# Designing a minibinder against an Actinoplanes I36 protein

The target is a peptidase inhibitor family I36 protein from Actinoplanes, possibly a single domain of it. Its site consists mainly of strands and loops.

Target sequence: MMLTAVAGVGSTLVASPASAHPVSWGWSDNHTLCTQSWCVRNGNVVRMWQAILWVDGFDNGQGTGFIDGGYGTNTHNQTFQYQYTYIGDNQSDGEVGPITWGFAQRFCDDWISGSYTYYVYCGQPSGTRTMQMRENRSTGEWSFVNPRTGAWTGSSH

Starting minibinder, 69 residues: RRVRFSSAEKAILEFLAALMAALGGEDDDDEDDLRARAGGSSSSSRSPLRREANELFQEFAAELVRRRQ

In silico complex, binder last:
Amino acid sequence: MMLTAVAGVGSTLVASPASAHPVSWGWSDNHTLCTQSWCVRNGNVVRMWQAILWVDGFDNGQGTGFIDGGYGTNTHNQTFQYQYTYIGDNQSDGEVGPITWGFAQRFCDDWISGSYTYYVYCGQPSGTRTMQMRENRSTGEWSFVNPRTGAWTGSSH
Amino acid sequence: RRVRFSSAEKAILEFLAALMAALGGEDDDDEDDLRARAGGSSSSSRSPLRREANELFQEFAAELVRRRQ
């Protein structure tokens, strides 16, 4: 019940005008990312995850070139290393599920400005990399500044 | 970990965020096409400035975090 429901009682109010398949509000119920066909494995939500990995130094040695929007073997392997390093052995499967998404949803600071809550996403343990993110206060939709391009990038599929 | 930036620091971060938005598009799928045209990487004048503003944001934010640890 985070969204202010449009009045319209007795009609369907779930028709948000947001982009198809955005990351919204809490991340732990986000799309599962993996290499398999039943996962989301392409698009801006994958770029979002790759950017998170990049912030923490899990970039397959490619720098921002790692953020290519495709969940393949390299992203699988870096996700495994992220999980093994920060979360635990029993979560190291190279797939981004509820626990991995939930763990990753953490920020150095935040502030409200206009329609958004803005966040600074900081690397561990040094903080040598950062990424700006924001959440739309009306829809909960997340966006991030793609470290590779500097562009605000929606989290749509 | 949480860090609390001052109001002045947040204003600078907001300015850099607004600058990045003003200098570029919201979806970067087309950036791969520009890179694919390889060799001649001077096709868009706004992308270099947007990337520079992003680098300033990243460096400024990282420095603020380091000072508070």
């Amino acid at each position: 019940m985070m969204l202010t429901a449009v009045a319209g009682v007795g009609s369907t109010l779930v028709a948000s005008p947001a982009s198809a398949h955005p990351v919204s509000w809490g991340w732990s119920d986000n799309h599962t990312l993996c290499t398999q066909s039943w996962c989301v494995r392409n698009g801006n939500v994958v770029r979002m995850w790759q950017a998170i990995l990049w912030v923490d130094g899990f970039d397959n040695g490619q720098g921002t070139g790692f953020i290519d929007g495709g969940y393949g073997t390299n992203t699988h392997n870096q996700t495994f290393q992220y999980q093994y390093t920060y979360i635990g052995d029993n979560q190291s499967d190279g797939e981004v599920g509820p626990i991995t998404w939930g763990f990753a949803q953490r920020f150095c600071d935040d502030w409200i400005s206009g329609s958004y809550t803005y966040y600074v996403y900081c690397g561990q343990p040094s903080g040598t990399r950062t990424m700006q993110m924001r959440e739309n206060r009306s829809t909960g939709e997340w966006s991030f500044v793609n470290p590779r391009t500097g562009a605000w990038t929606g989290s749509s599929h | 970990r949480r860090v609390r930036f001052s109001s002045a620091e947040k204003a600078i971060l907001e300015f850099l965020a607004a600058l990045m938005a003003a200098l570029g598009g919201e979806d970067d799928d087309d950036e791969d096409d520009l890179r694919a045209r390889a060799g001649g990487s001077s096709s868009s004048s706004r992308s270099p400035l947007r990337r520079e503003a992003n680098e300033l944001f990243q460096e400024f934010a990282a420095e603020l975090v380091r000072r508070r640890q």

Initially, the binder's N-terminal loop pairs with target C108 and D109, helix 1 runs past target W111 and W152, and helix 3 reaches from target T149 to T128. All structures and outcomes here are computed predictions, with no measured affinities behind them.

Replacements are always in the binder. Each variant is compared with the baseline, meaning the best design so far.

## Variant 1

E to T at position 14 is predicted to be beneficial and enters the baseline. In helix 1, E14 lies against target W111 and hydrogen-bonds to it and to S113. Threonine keeps only the W111 bond, while binder A17 gains contact with target Y118. A shorter, uncharged side chain may let the helix settle more comfortably.

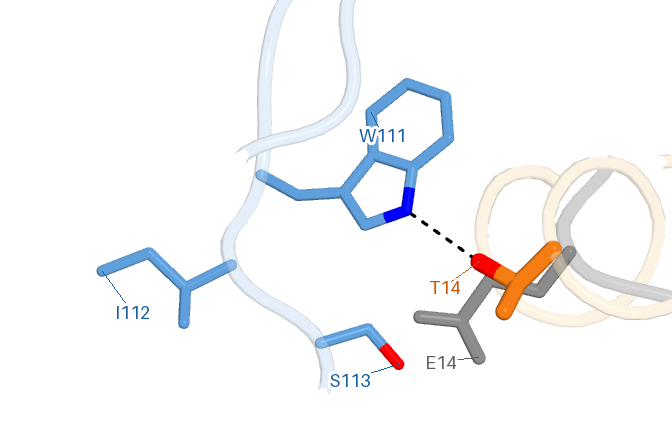
E to T at position 14 near target W111 and S113, with the old side chain gray, the new one orange and target residues blue. Each close-up shows one of several predicted models, with close polar atoms joined by dashes; a bond that most other predictions lack is treated as absent in the text.

## Variant 2

Together, D to H at position 30, R to N at 51 and N to H at 54 are predicted to be strongly deleterious. Loop position 30 loses its backbone hydrogen bond to target R47. In helix 3, N51 only grazes target T149, H54 trades target V145 for P147, and R50 loses target G150. Binder D27 gains target T153, but helix 3's looser hold may matter more.

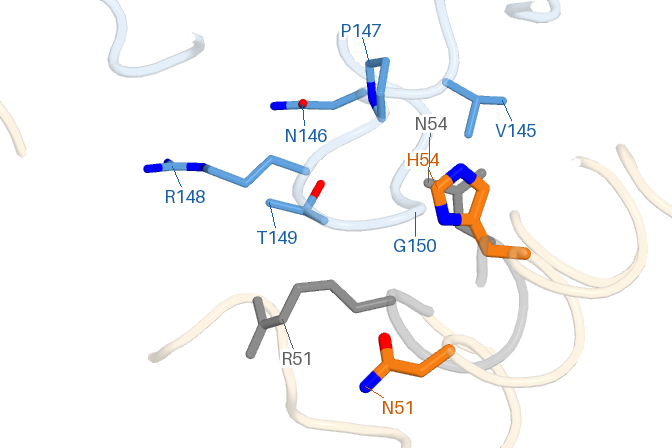
R to N at position 51 and N to H at 54, beside target V145 through G150.

## Variant 3

Combining K to M at position 10, A to F at 17 and F to Q at 57 is predicted to be highly deleterious. No reliable complex emerges. Methionine cannot reproduce K10's salt bridge to target D109, phenylalanine may crowd target Y118 and W152, and glutamine removes a ring from target V120, M131 and Q132. Any of these could be responsible.

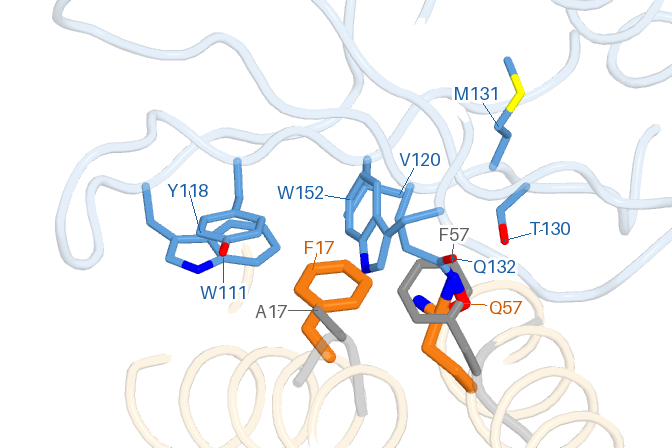
A to F at position 17 and F to Q at 57, with target Y118, V120, Q132 and W152.

## Variant 4

A large deleterious effect is predicted for R to Y at position 1 with A to E at both 61 and 62. The binder's placement becomes uncertain. In the baseline, R1 merely brushes the target, while the helix 3 alanines rest against target T130 and T128. Glutamates may be too long, or too costly to strip of water.

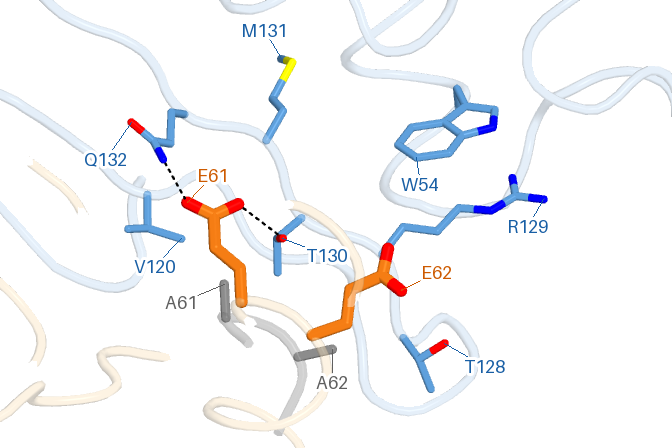
A to E at positions 61 and 62, near target T128 and T130.

## Variant 5

K to R at position 10 is predicted to be neutral, so lysine stays. Both residues form a salt bridge with target D109 and lean on W111, suggesting that either long, positive side chain serves.

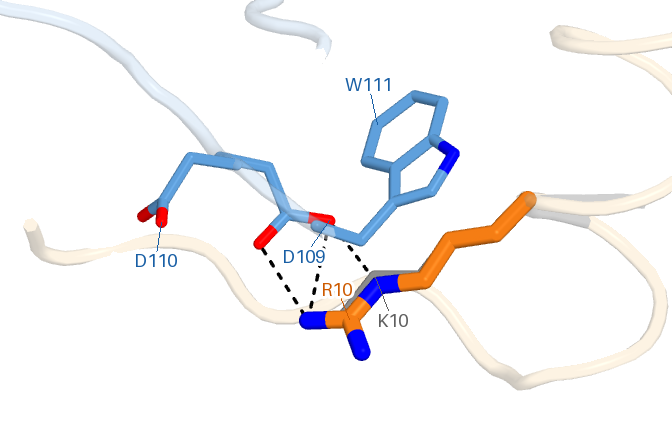
K to R at position 10, beside target D109 and W111.

## Variant 6

On its own, A to L at position 61 is predicted to be severely deleterious. Alanine contacts target T130, whereas leucine yields no dependable binding arrangement. Since glutamate also appears in a poor variant, limited room is a plausible explanation.

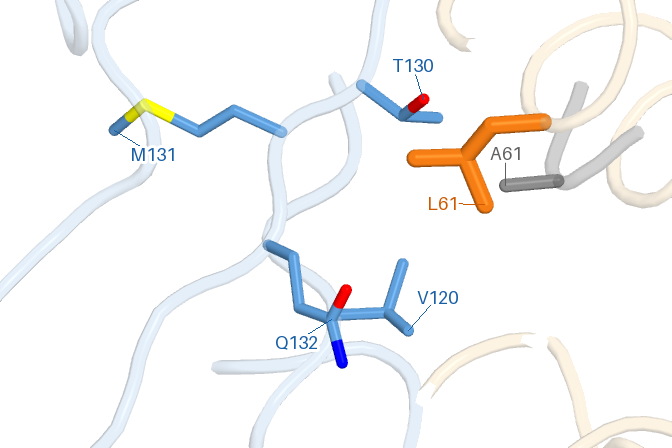
A to L at position 61, near target V120 and T130.

## Variant 7

The replacement of R with Q at position 1 is predicted to be neutral and is not kept. Either residue only skims target F107 and C108, so the charge seems dispensable. A new hydrogen bond from binder D29 to target N146 brings no clear advantage.

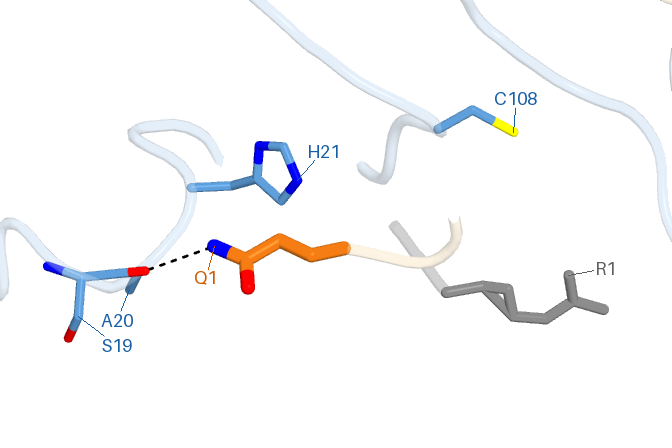
R to Q at position 1, with the old binder overlaid on the new pose and target H21 and C108 shown.

## Variant 8

D to Q at position 30, R to W at 50 and Q to H at 58 are jointly predicted to be very deleterious. The binder cannot be placed reliably. Baseline D30 bonds to target R47, and Q58 makes only glancing contacts. R50 hydrogen-bonds to the target T149 backbone and lies across G150 and A151. A rigid tryptophan may struggle to imitate that, though its effect is not isolated.

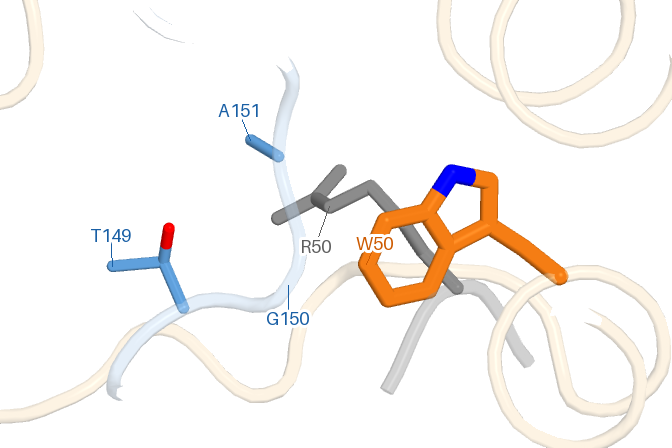
R to W at position 50, beside target T149, G150 and A151.

## Variant 9

For D to T at position 30, the prediction is neutral, and the baseline stands. Threonine still hydrogen-bonds to target R47, so this loop position apparently needs no negative charge.

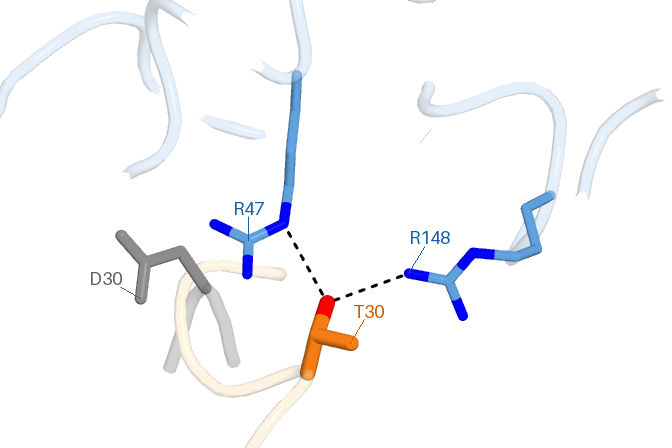
D to T at position 30 near target R47 and R148, with the old binder overlaid on the new pose.

## Variant 10

M to I at position 20 is predicted to be beneficial, and the baseline now carries it alongside T14. From helix 1, methionine contacts target V145, while isoleucine also reaches W152. Its branched, less flexible side chain probably fits this hydrophobic patch more snugly.

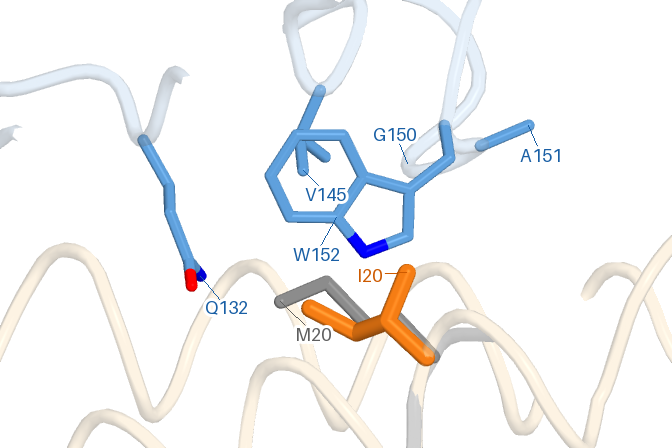
M to I at position 20, near target V145 and W152.

## Variant 11

Changing F to I at position 5 is predicted to be strongly deleterious. This loop residue keeps its backbone hydrogen bond and contact with target D109, but loses W111 and V120. Isoleucine is hydrophobic too, yet seems to lack the ring's reach.

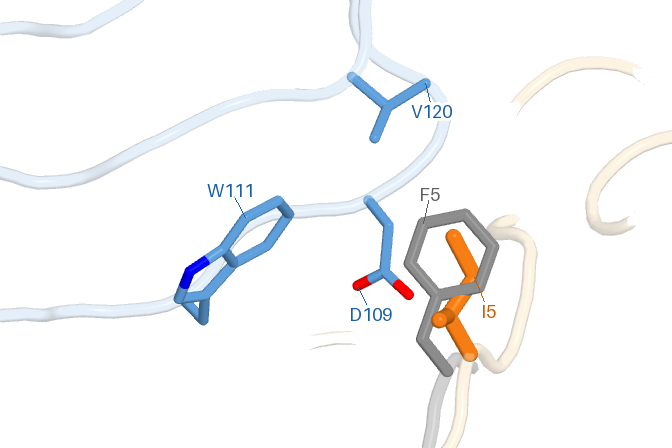
F to I at position 5, with target D109, W111 and V120.

## Variant 12

The combination of R to V at position 2, R to A at 51 and F to Y at 57 is predicted to be highly deleterious. No trustworthy pose results. Valine cannot form R2's salt bridges with target D109 and D110, alanine has less reach toward target T149, and tyrosine adds a hydroxyl near target M131 and Q132. Their effects cannot be separated.

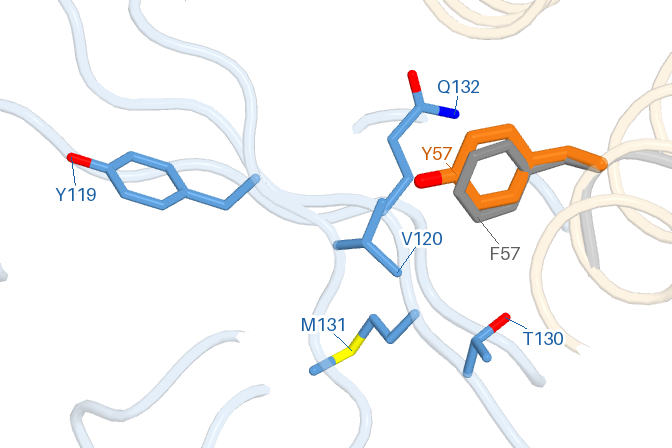
F to Y at position 57, near target V120, M131 and Q132.

## Variant 13

F to L at position 5, A to S at 21 and R to N at 50 are predicted to be deleterious by a wide margin. Like isoleucine, L5 loses target W111 and V120, making it a reasonable suspect. S21 remains marginal to target W152, and N50 bonds to the target G150 backbone but gives up T149 and A151. Gains elsewhere, including a salt bridge from binder E26 to target R134, do not compensate.

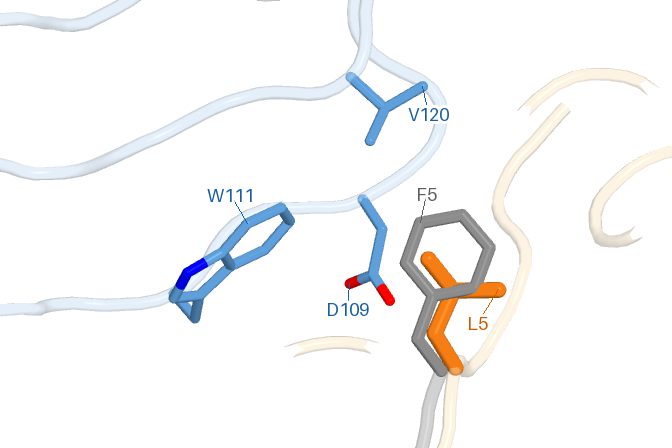
F to L at position 5, beside target D109, W111 and V120.

## Variant 14

Taken together, F to H at position 5, L to W at 13 and F to W at 57 are predicted to be severely deleterious. The complex is too uncertain for contacts to be read. Histidine makes position 5 more polar, while the tryptophans may overfill the spaces beside target W111 and Q132.

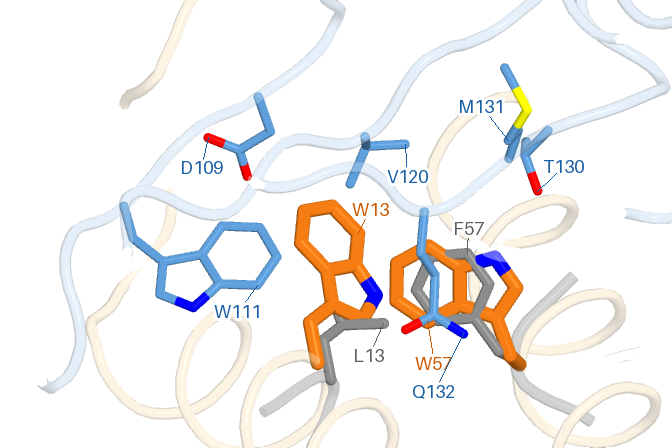
L to W at position 13 and F to W at 57, with target W111, V120 and Q132.

## Variant 15

Alone, R to N at position 51 is predicted to be deleterious. Arginine rests against target T149, while the shorter asparagine only brushes T149 and G150, suggesting that length matters. Binder Q69 gains a hydrogen bond to the target S126 backbone without offsetting this. The penalty is smaller than in variant 2, although the baselines differ.

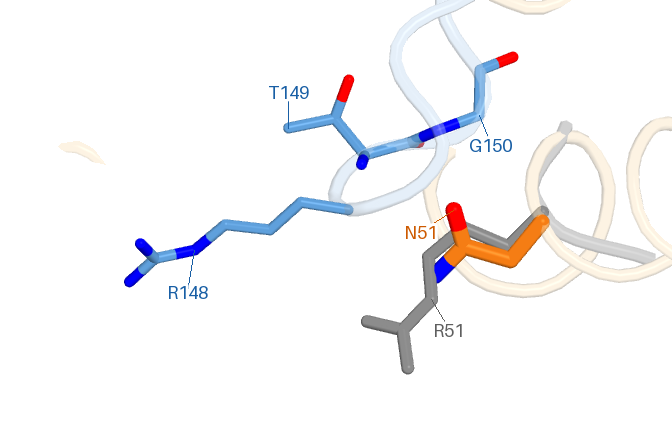
R to N at position 51, beside target R148, T149 and G150.

## Variant 16

A to W at position 21, in helix 1, is predicted to be strongly deleterious. Tryptophan turns a faint contact with target W152 into a full one, and binder Q69 gains target S126. These contacts do not explain the outcome.

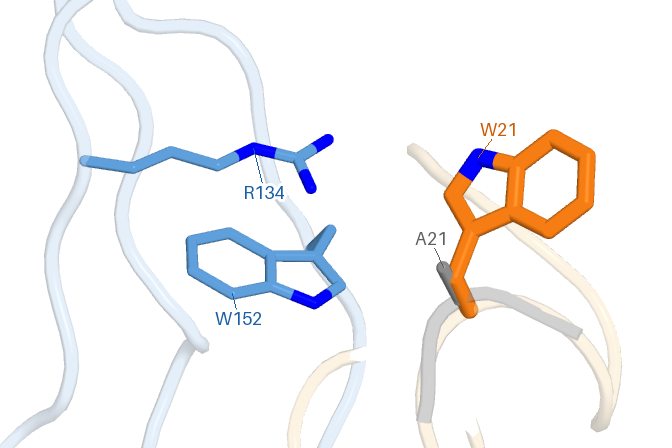
A to W at position 21, near target R134 and W152.

## Variant 17

With R to S at position 1, the predicted effect is neutral, and arginine is retained. In the current baseline, R1 contacts target G123 and Q124; serine instead hydrogen-bonds to target D109. Binder R2 loses its salt bridges, while V65 gains target C108 and C122. These shifts may roughly cancel.

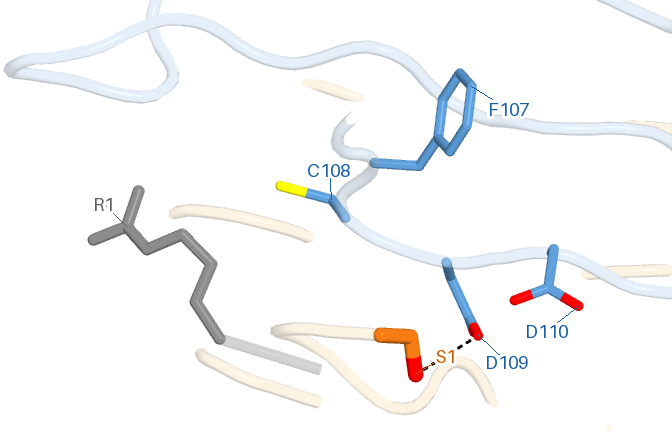
R to S at position 1 near target F107 through D110, with the old binder overlaid on the new pose.

## Variant 18

K to R at position 10, L to F at 13 and G to Q at 24 are together predicted to be beneficial, and all are kept. R10 preserves lysine's contacts, and F13 adds target V120 to W111. Where glycine has no steady contact, Q24 lies against target A151 and W152 and hydrogen-bonds to the W152 backbone. Binder F57 gains target T130, while F5 loses W111 and R2 loses its D109 salt bridge. Since R10 alone is neutral, F13, Q24 or both probably contribute.

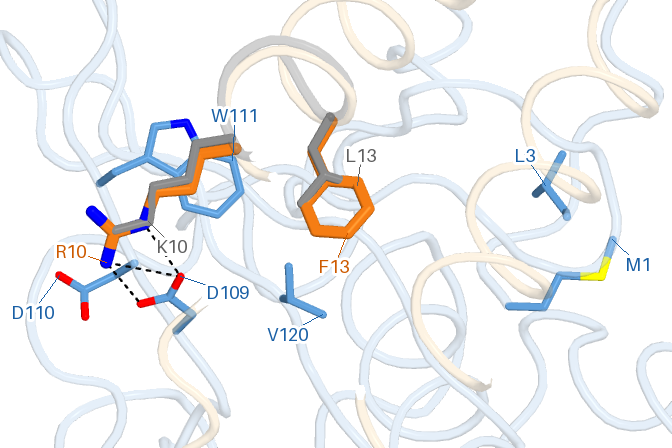
K to R at position 10 and L to F at 13, with target D109, W111 and V120.

## What the target wants from a binder

The best design is variant 18, carrying R10, F13, T14, I20 and Q24. It is predicted to be far better than the start, with a confidently modelled interface.

Final sequence: RRVRFSSAERAIFTFLAALIAALQGEDDDDEDDLRARAGGSSSSSRSPLRREANELFQEFAAELVRRRQ

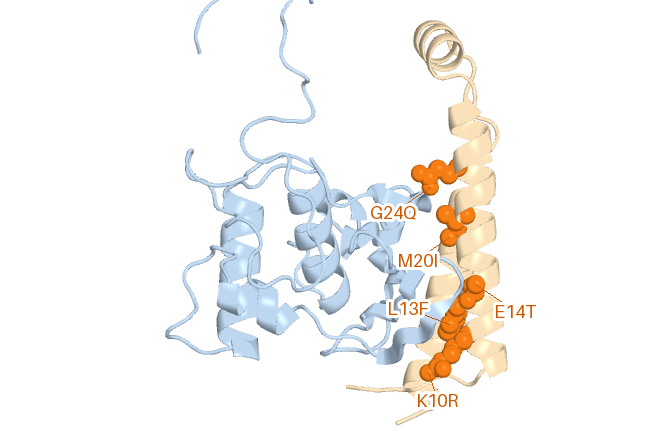
The whole final complex, with the target pale blue, the binder pale orange and side chains that differ from the start as orange spheres.

The predictions favor hydrophobic coverage of two target patches. Around W111 and V120, they favor phenylalanine at binder position 5 and compact threonine at 14, with F13 and F57 also contributing contacts. Around V145 and W152, they favor isoleucine at 20, flanked by A17 and Q24. Support for residues 13, 17, 24 and 57 comes only from contacts and combined replacements.

Polar anchors complete the modelled interface. Binder V3 and F5 make backbone hydrogen bonds to the target strand, lysine or arginine at 10 pairs with target D109, and the long R50 and R51 suit the target loop around T149. Positions 1 and 30 tolerate some polar alternatives.

The predictions argue against an aliphatic residue at 5, a shorter side chain at 51, and added bulk at 21 or 61, where alanine is favored.